Nanobody design against an avidin family protein

The target is an avidin family protein from an unclassified Nitrosospira, possibly a single domain of it: MIVFCSAGVSASSIDPPMLGNAKRISGKWVGHYECFDGKTGVTLMLTGHKNGKVEGSFSFYPMSSSADMATGRFALVGFYYYDGSMILDSGAWIEKPEGHETISLRGKVNPEFDTFTGTVPECFNAEFSLEKMQRLHYDKTLD

Starting nanobody (both chains are numbered sequentially, without an antibody scheme): EVQLVESGGGVVQPGGSLRLSCVASRIISEFQVFAWYRQTPGNQRDWLATIISERFIFYADSVKGRFTVSRDNAKNTVYLQMNSLRPEDTALYYCRDEEKGYWGQGTLVTVSS

This is the structural model for those sequences.
């Protein structure tokens, strides 16, 4: 708890982490989080910049009967830091289901830039796990 | 923009089978997420299944064991195989691109004796 910025304590008393080059964050990230019973599916479409800024979208959808059955999509903005940490906060709704609020993601990207795991503060620090989707190439000339 | 077109609906007797198809207007990527839903009049759409890839497929409890989702990325198509159909499976069936929020127009399945 106290090792990182914790609730009710000023994080600014410690040197902030340096922003990292987020270009390798760019792409599609797929996985889940679990605020309630069952898993909710997540797709992030992210664009990362050399100055550490990250932007994109968060799409959520059902993965089990016990999860929230709603689907939706909202904007993301955030930062990638030199130590591998990444903070993504919600922006505007793109597709808002009735009675829902956005969430944020706090976590770490591994050195290979293929996993992003962490916690959802709005959901009692429930865990999320995402993988970057770039393992296969198919013929794009059909596009 | 992606257009999705469902087909394969029709009338069957209880215990029968149908295979629905969902054809996408653009090449679908290996990990593009699709889902099947159904809707009866006056009700919200019910989630049935989500397919991320051929290895990662999730089903609602109400259809688990009776319905099977598959995909053929070379044909830009997602399938829903429905077996052991019951009258309560009567509905308008939709596929959805879960990443971009696009819906198909639906295909009607009627299960009656």

All structures and binding effects described here are computed predictions, and none has been measured.

Step 1. F31L/F58Y/K100A alters all three binder CDRs. F31 in CDR1 rests against target M133, F58 in CDR2 lies on target M63, and K100 in CDR3 only grazes target R73. Predicted engagement of the target persists about unchanged, and the starting design remains the parent. L31 contacts target M133 and Q134, Y58 keeps M63 while touching and hydrogen bonding to H32, and A100 has no stable partner. The changes may each be tolerated, or small gains and losses may cancel.

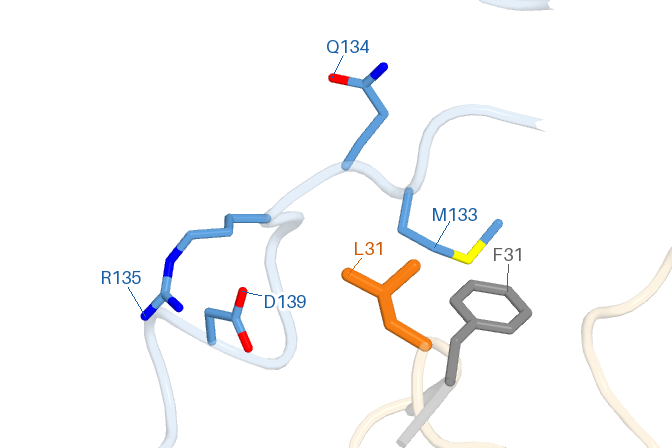
F31L near target M133, Q134, R135 and D139, with the old side chain gray, the new one orange and target residues blue. Here and below, any dashes link polar atoms that lie close in one sampled model; the text goes by what most predictions agree on, which may be fewer bonds.

Step 2. Binder R96, in CDR3, hydrogen bonds to target T71 and forms a salt bridge with target E95. Change: R96Q. Predicted effect on the binder's hold on the target: looser. The parent stays. The variant cannot be placed reliably, so its contacts are unknown. Glutamine can still donate a hydrogen bond, but it is shorter and neutral, so the lost charge pair is a likely cause.

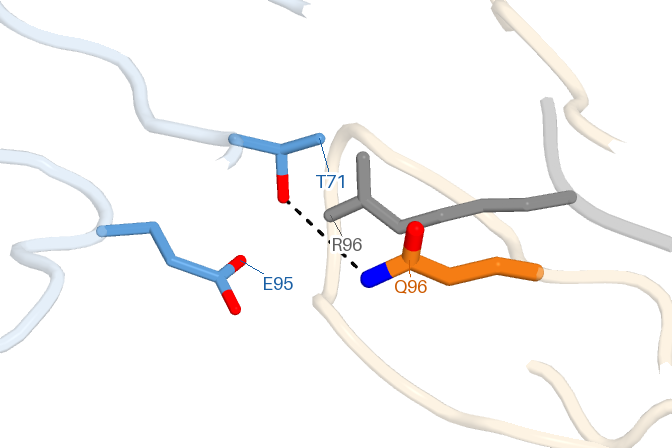
R96Q with target T71 and E95.

Step 3. Y59R/R96Y/E99K spans CDR2 and CDR3. Binder Y59 has no lasting contact, and R96 holds target T71 and E95. Binder E99 pairs with target K28, leans on T43 and makes a backbone hydrogen bond with S59. As a result of these changes, predicted affinity decreases sharply, and they are dropped. No dependable binding geometry emerges. Removing the charge partners of target E95 and K28, and setting lysine opposite lysine, could explain the loss, although no single change is isolated.

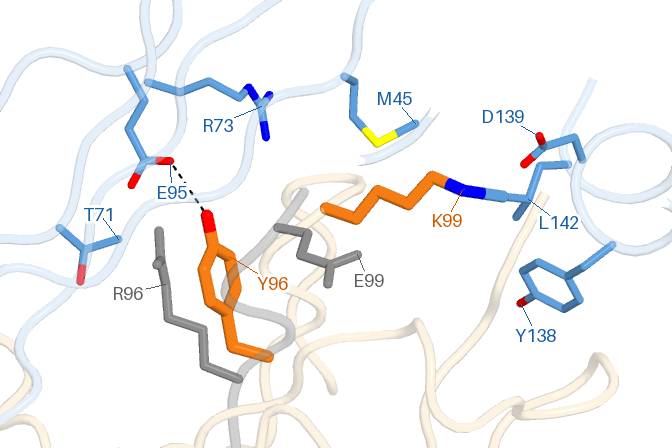
E99K and R96Y with target residues including M45, T71, R73 and E95.

Step 4. Here F58L is examined, at the CDR2 ring that lies against target M63. Modelled binding is diminished by it, and the parent keeps F58. The variant's placement is uncertain. Methionine sits well against aromatic faces, and leucine, though also hydrophobic, probably offers too little surface to replace the ring.

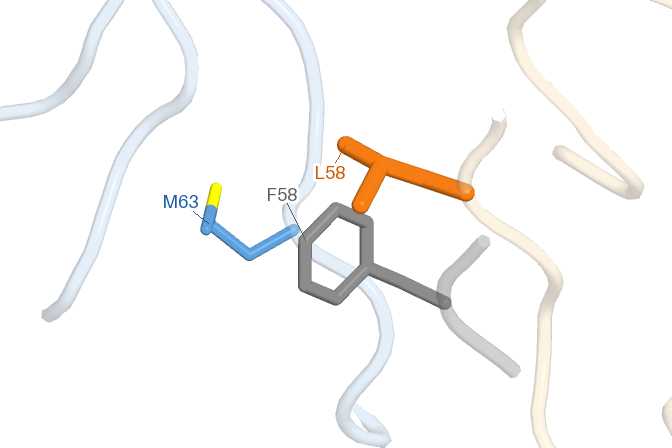
F58L beside target M63.

Step 5. T50E replaces a small CDR2 residue that sits against target Y61 and hydrogen bonds to the backbone of target P62. For this binder, T50E is predicted to hinder binding severely, and it is discarded. The model settles on no clear arrangement. Glutamate may be too long for this spot and costly to bury, and its carboxylate cannot donate a hydrogen bond as the threonine hydroxyl can.

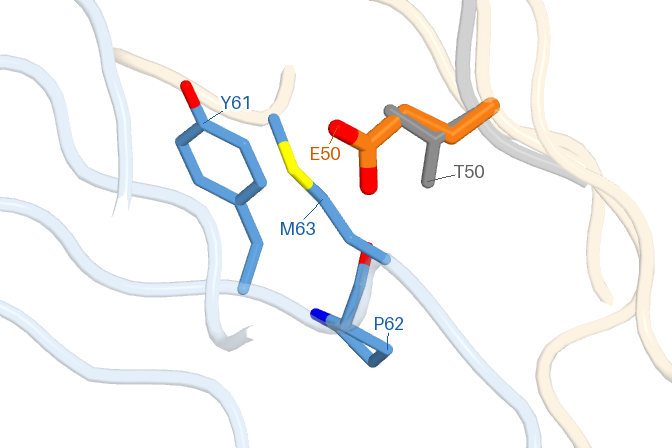
T50E laid onto the parent's pose, with target Y61, P62 and M63.

Step 6. K100R exchanges one positive side chain for another in CDR3, where the lysine just brushes target R73. Curator note — with K100R in place, the binder plausibly binds the target about the same, by prediction. The parent is unchanged. R100 makes the same glancing contact, which fits a peripheral position that contributes little directly.

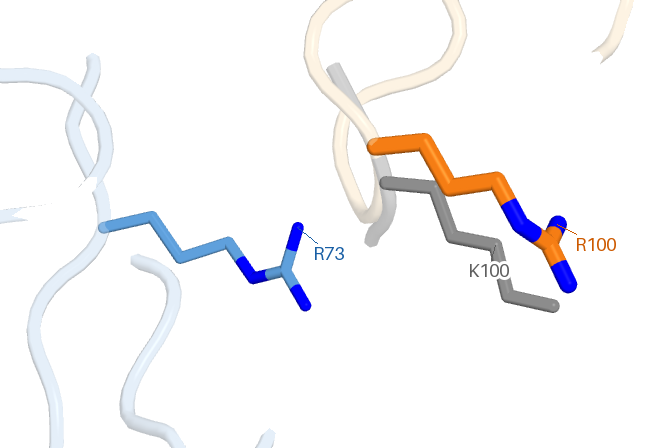
K100R near target R73.

Step 7. R96Y on its own puts an aromatic ring where the binder's arginine meets target T71 and E95. Computed engagement of the target wanes, and R96 is retained. The variant has no trustworthy pose. Like glutamine, tyrosine lacks the charge to pair with target E95. The loss is smaller than in step 3, suggesting that Y59R, E99K or both add to the damage there.

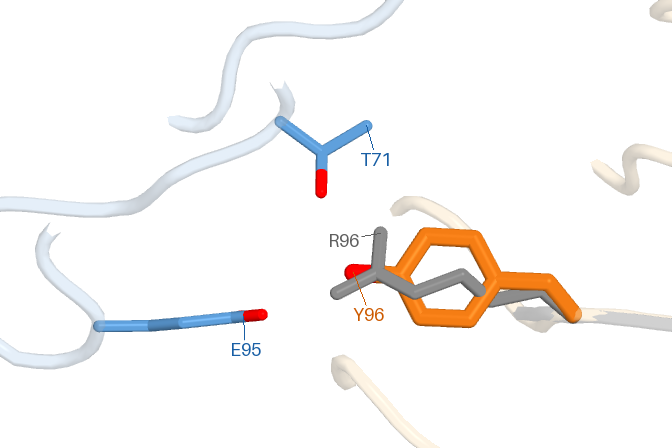
R96Y laid onto the parent's pose, with target T71 and E95.

Step 8. Binder E98, in CDR3, lies against the ring of target Y61. Change: E98R. Predicted effect on the binder's hold on the target: much looser. The change is set aside. The new contacts cannot be read with confidence. Arginine may crowd the space beside Y61, and it also reverses the charge close to the binder's own R96.

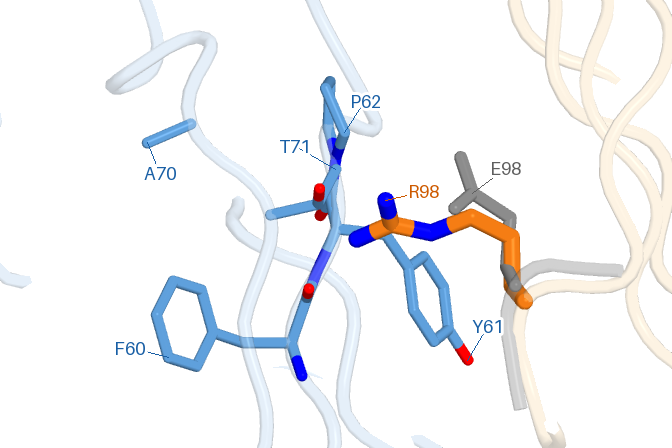
E98R laid onto the parent's pose, with target F60, Y61, P62, A70 and T71.

Step 9. E98D shortens the same side chain, the one against target Y61, by a methylene. As a result, expected affinity decreases, and the parent keeps E98. The complex is again poorly defined. Since aspartate preserves the charge, this result and step 8 together suggest that fit matters here: aspartate may fall short of the ring, while arginine may overfill the site.

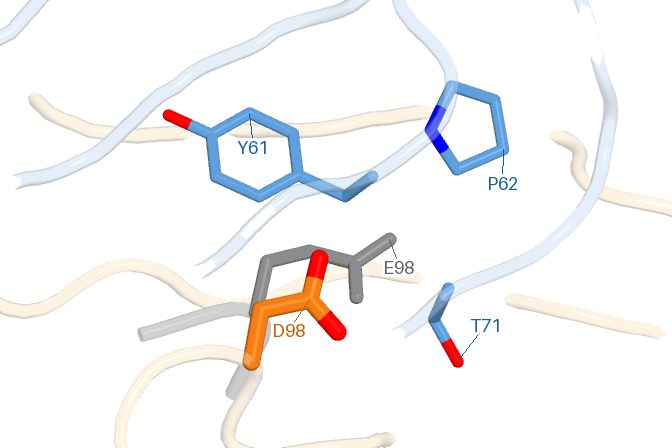
E98D with target Y61, P62 and T71.

Step 10. Here F31W is examined, enlarging the CDR1 ring that rests on target M133. Predicted binding is essentially unaffected by it, and the parent stands. W31 keeps the M133 contact and adds a backbone hydrogen bond with target K28. As leucine is also accommodated in step 1, this position seems fairly open, with little to gain from extra bulk.

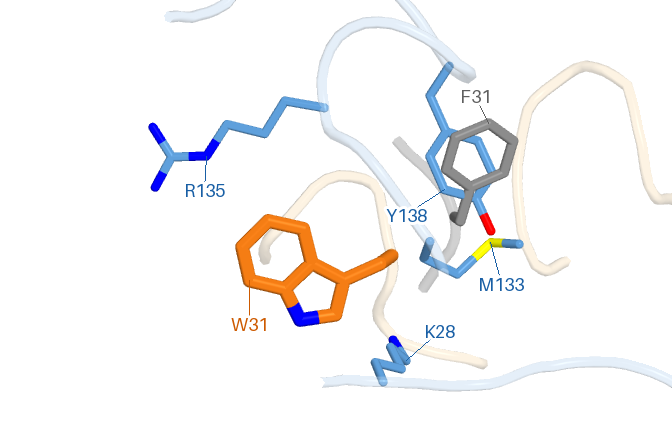
F31W with target K28, M133, R135 and Y138.

Step 11. Q32N/R96A/E99Y involves CDR1 and CDR3. Binder Q32 skims target K28, R96 engages target T71 and E95, and E99 contacts target K28, T43 and S59. For this binder, the combination is predicted to hinder binding greatly, and it is not kept. The variant finds no convincing position on the target. As in step 3, the salt bridges of both R96 and E99 are removed, a plausible shared cause, but the individual effects cannot be separated.

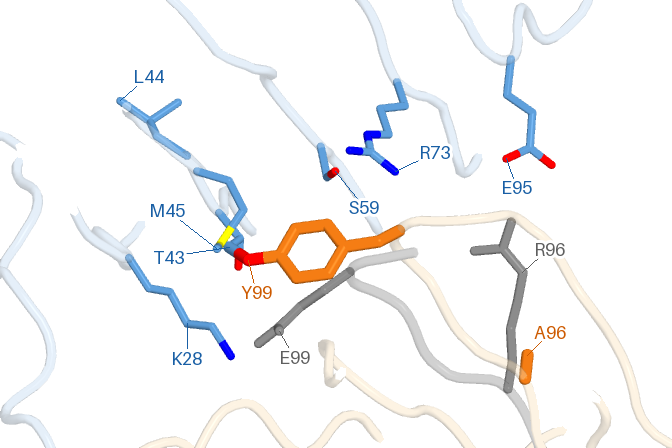
E99Y and R96A with target residues including K28, T43, S59 and E95.

Step 12. I27H makes a CDR1 residue more polar, at a position with no consistent target contact. Curator note — with I27H in place, the modelled binder plausibly binds the target about the same. The parent carries on with I27. H27 also stays clear of the target, and although binder F31 picks up target Q134, the position appears to matter little.

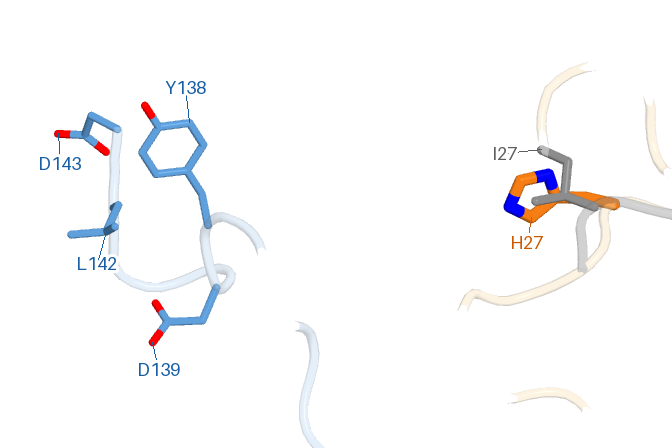
I27H with target Y138, D139, L142 and D143.

Step 13. I52M swaps a branched CDR2 side chain, which touches V30 on a target strand, for a longer, flexible one. Predicted engagement of the target intensifies, and this variant becomes the parent. M52 reaches target G31 and Y61 as well as V30, and the binder shifts. Binder E30 gains a hydrogen bond to the target L136 backbone, F31 meets Q134, and framework W47 makes a backbone hydrogen bond with S65. Meanwhile W47 leaves target P62, and T50 gives up Y61 and P62. Methionine probably fills the hydrophobic surface between V30 and Y61 more fully, though the shift may also contribute.

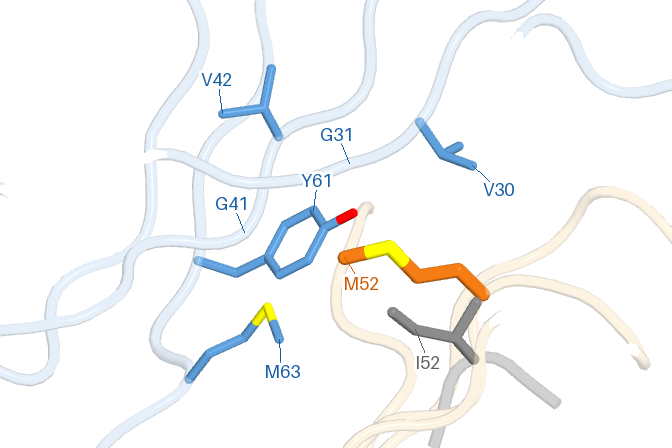
I52M with target V30, G31, G41, V42, Y61 and M63.

Step 14. In the new parent, binder F58 lies against both target H32 and M63. Change: F58Y. Predicted effect on the binder's hold on the target: neither tighter nor looser. The parent keeps F58. Y58 touches the same residues and its hydroxyl makes no hydrogen bond to the target, so the ring seems to do the work.

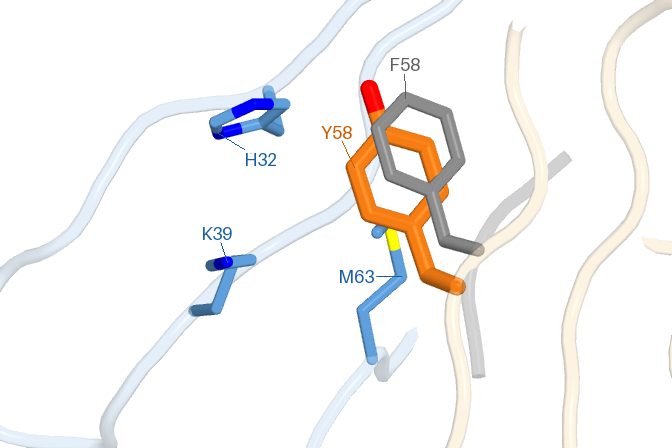
F58Y with target H32, K39 and M63.

Step 15. S29D/F31R/E98Q alters charge in CDR1 and CDR3. Binder S29 has no regular partner, and E98 lies on target Y61. Binder F31 touches target K28, M133, Q134 and R135, with a backbone hydrogen bond to K28. As a result of these changes, predicted affinity increases, and all three pass into the parent. D29 makes no persistent contact, while R31 retains only M133 and the backbone bond. Q98 stays on Y61 and adds a hydrogen bond to the target P62 backbone, and binder R96 regains its bond to T71. Glutamine has glutamate's length but can donate to a backbone carbonyl, an appealing explanation, although the credit belongs to the set.

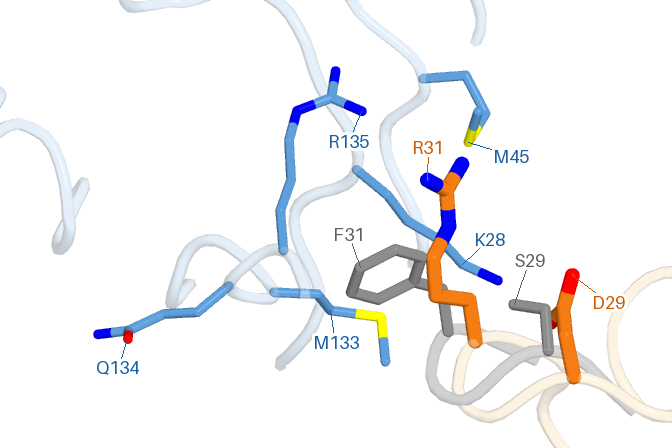
F31R and S29D with target K28, M45, M133, Q134 and R135.

Step 16. Here F58Y is examined on the updated parent, whose F58 contacts target M63. Computed binding is diminished by it, and phenylalanine stays. Y58 keeps M63 and both touches and hydrogen bonds to target H32, so the contacts do not explain the loss. Across steps 1, 14 and 16, the hydroxyl never comes with a predicted gain, even when it finds a partner.

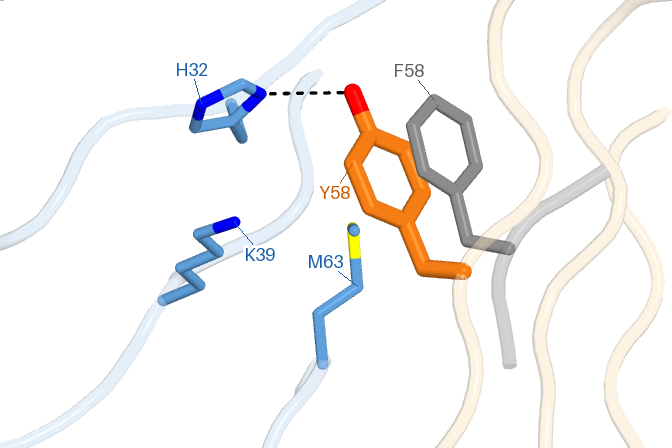
F58Y in the updated parent, with target H32, K39 and M63.

Step 17. F56L trims a CDR2 ring that sits against target strand residues V30 and E131. For this binder, F56L is predicted to help binding, and it joins the parent. L56 keeps both contacts. Elsewhere, binder R31 reaches target L136 and R96 loses its hydrogen bond to T71. The smaller side chain may sit more comfortably on V30, but the contacts give no clear reason.

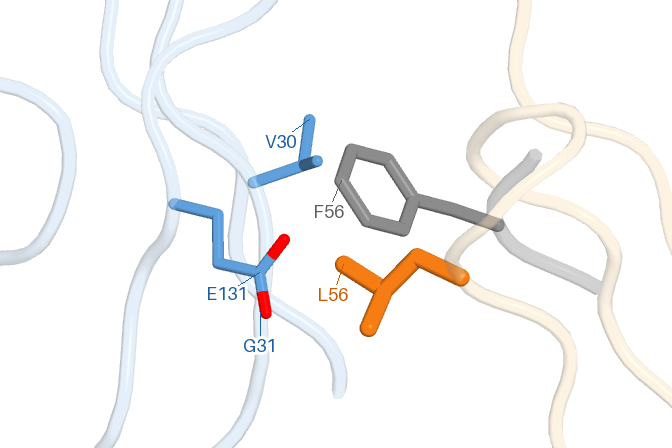
F56L with target V30, G31 and E131.

Step 18. K100R is made in the current parent, where this CDR3 lysine has no sustained contact with the target. Curator note — with K100R in place, the binder plausibly binds the target better, by prediction. The change is kept. R100 also stays off the target, and binder E30 loses a contact with target L136. The contacts do not account for the gain, and since the same change is neutral in step 6, any benefit may be indirect and specific to this background.

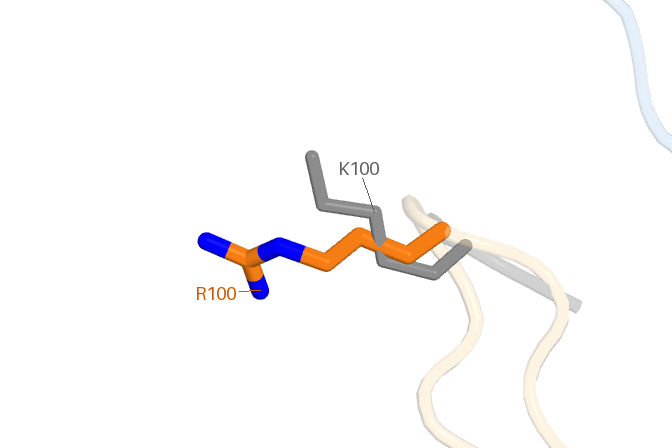
K100R, with no target residue close enough to be drawn.

The best design carries S29D/F31R/I52M/F56L/E98Q/K100R, has a confidently modelled interface, and is predicted to bind far better than the start: EVQLVESGGGVVQPGGSLRLSCVASRIIDERQVFAWYRQTPGNQRDWLATIMSERLIFYADSVKGRFTVSRDNAKNTVYLQMNSLRPEDTALYYCRDQERGYWGQGTLVTVSS

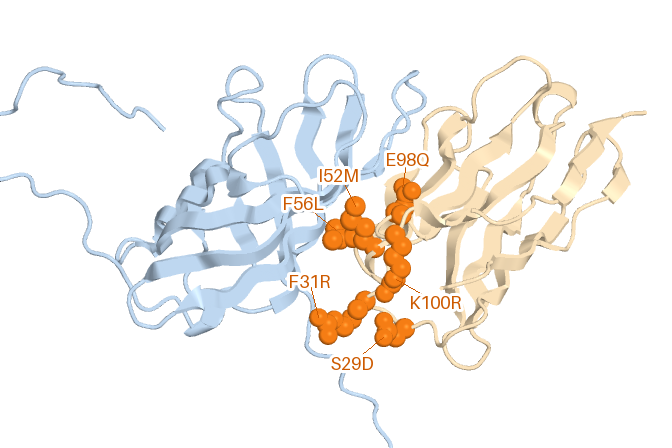
The whole final complex, with the target pale blue, the binder pale orange and side chains that differ from the start as orange spheres.

The predictions favor a binder that covers target V30, Y61 and M63 with well-fitted hydrophobic side chains. In CDR2, that means flexible methionine at 52, leucine at 56 and phenylalanine at 58, with R55 pairing with target E131 alongside. Leucine at 58 weakens predicted binding, and tyrosine there is neutral at best.

In CDR3, the predictions favor a side chain of glutamate's length at 98, against target Y61. Glutamine, adopted with other changes, also bonds to the P62 backbone. Acidic E99 meets target K28 and T43, though it is never varied alone. R96 is worth keeping because every replacement fares worse, but that evidence comes from the starting pose, and R96 is not among the final contacts.

Around this core, binder D29 and R31 meet target L136, with R31 also on K28 and M133, and position 31 accepts varied side chains. V33 touches target Y61, while framework Y37, Q44, D46, W47 and W103 line the target loop from M63 to M69; these binder positions are untested. Arginine at 100 is favored only in the last background, without a direct contact.

The predictions argue against glutamate at binder position 50, arginine or aspartate at 98, and removing the native charges at 96 and 99 together.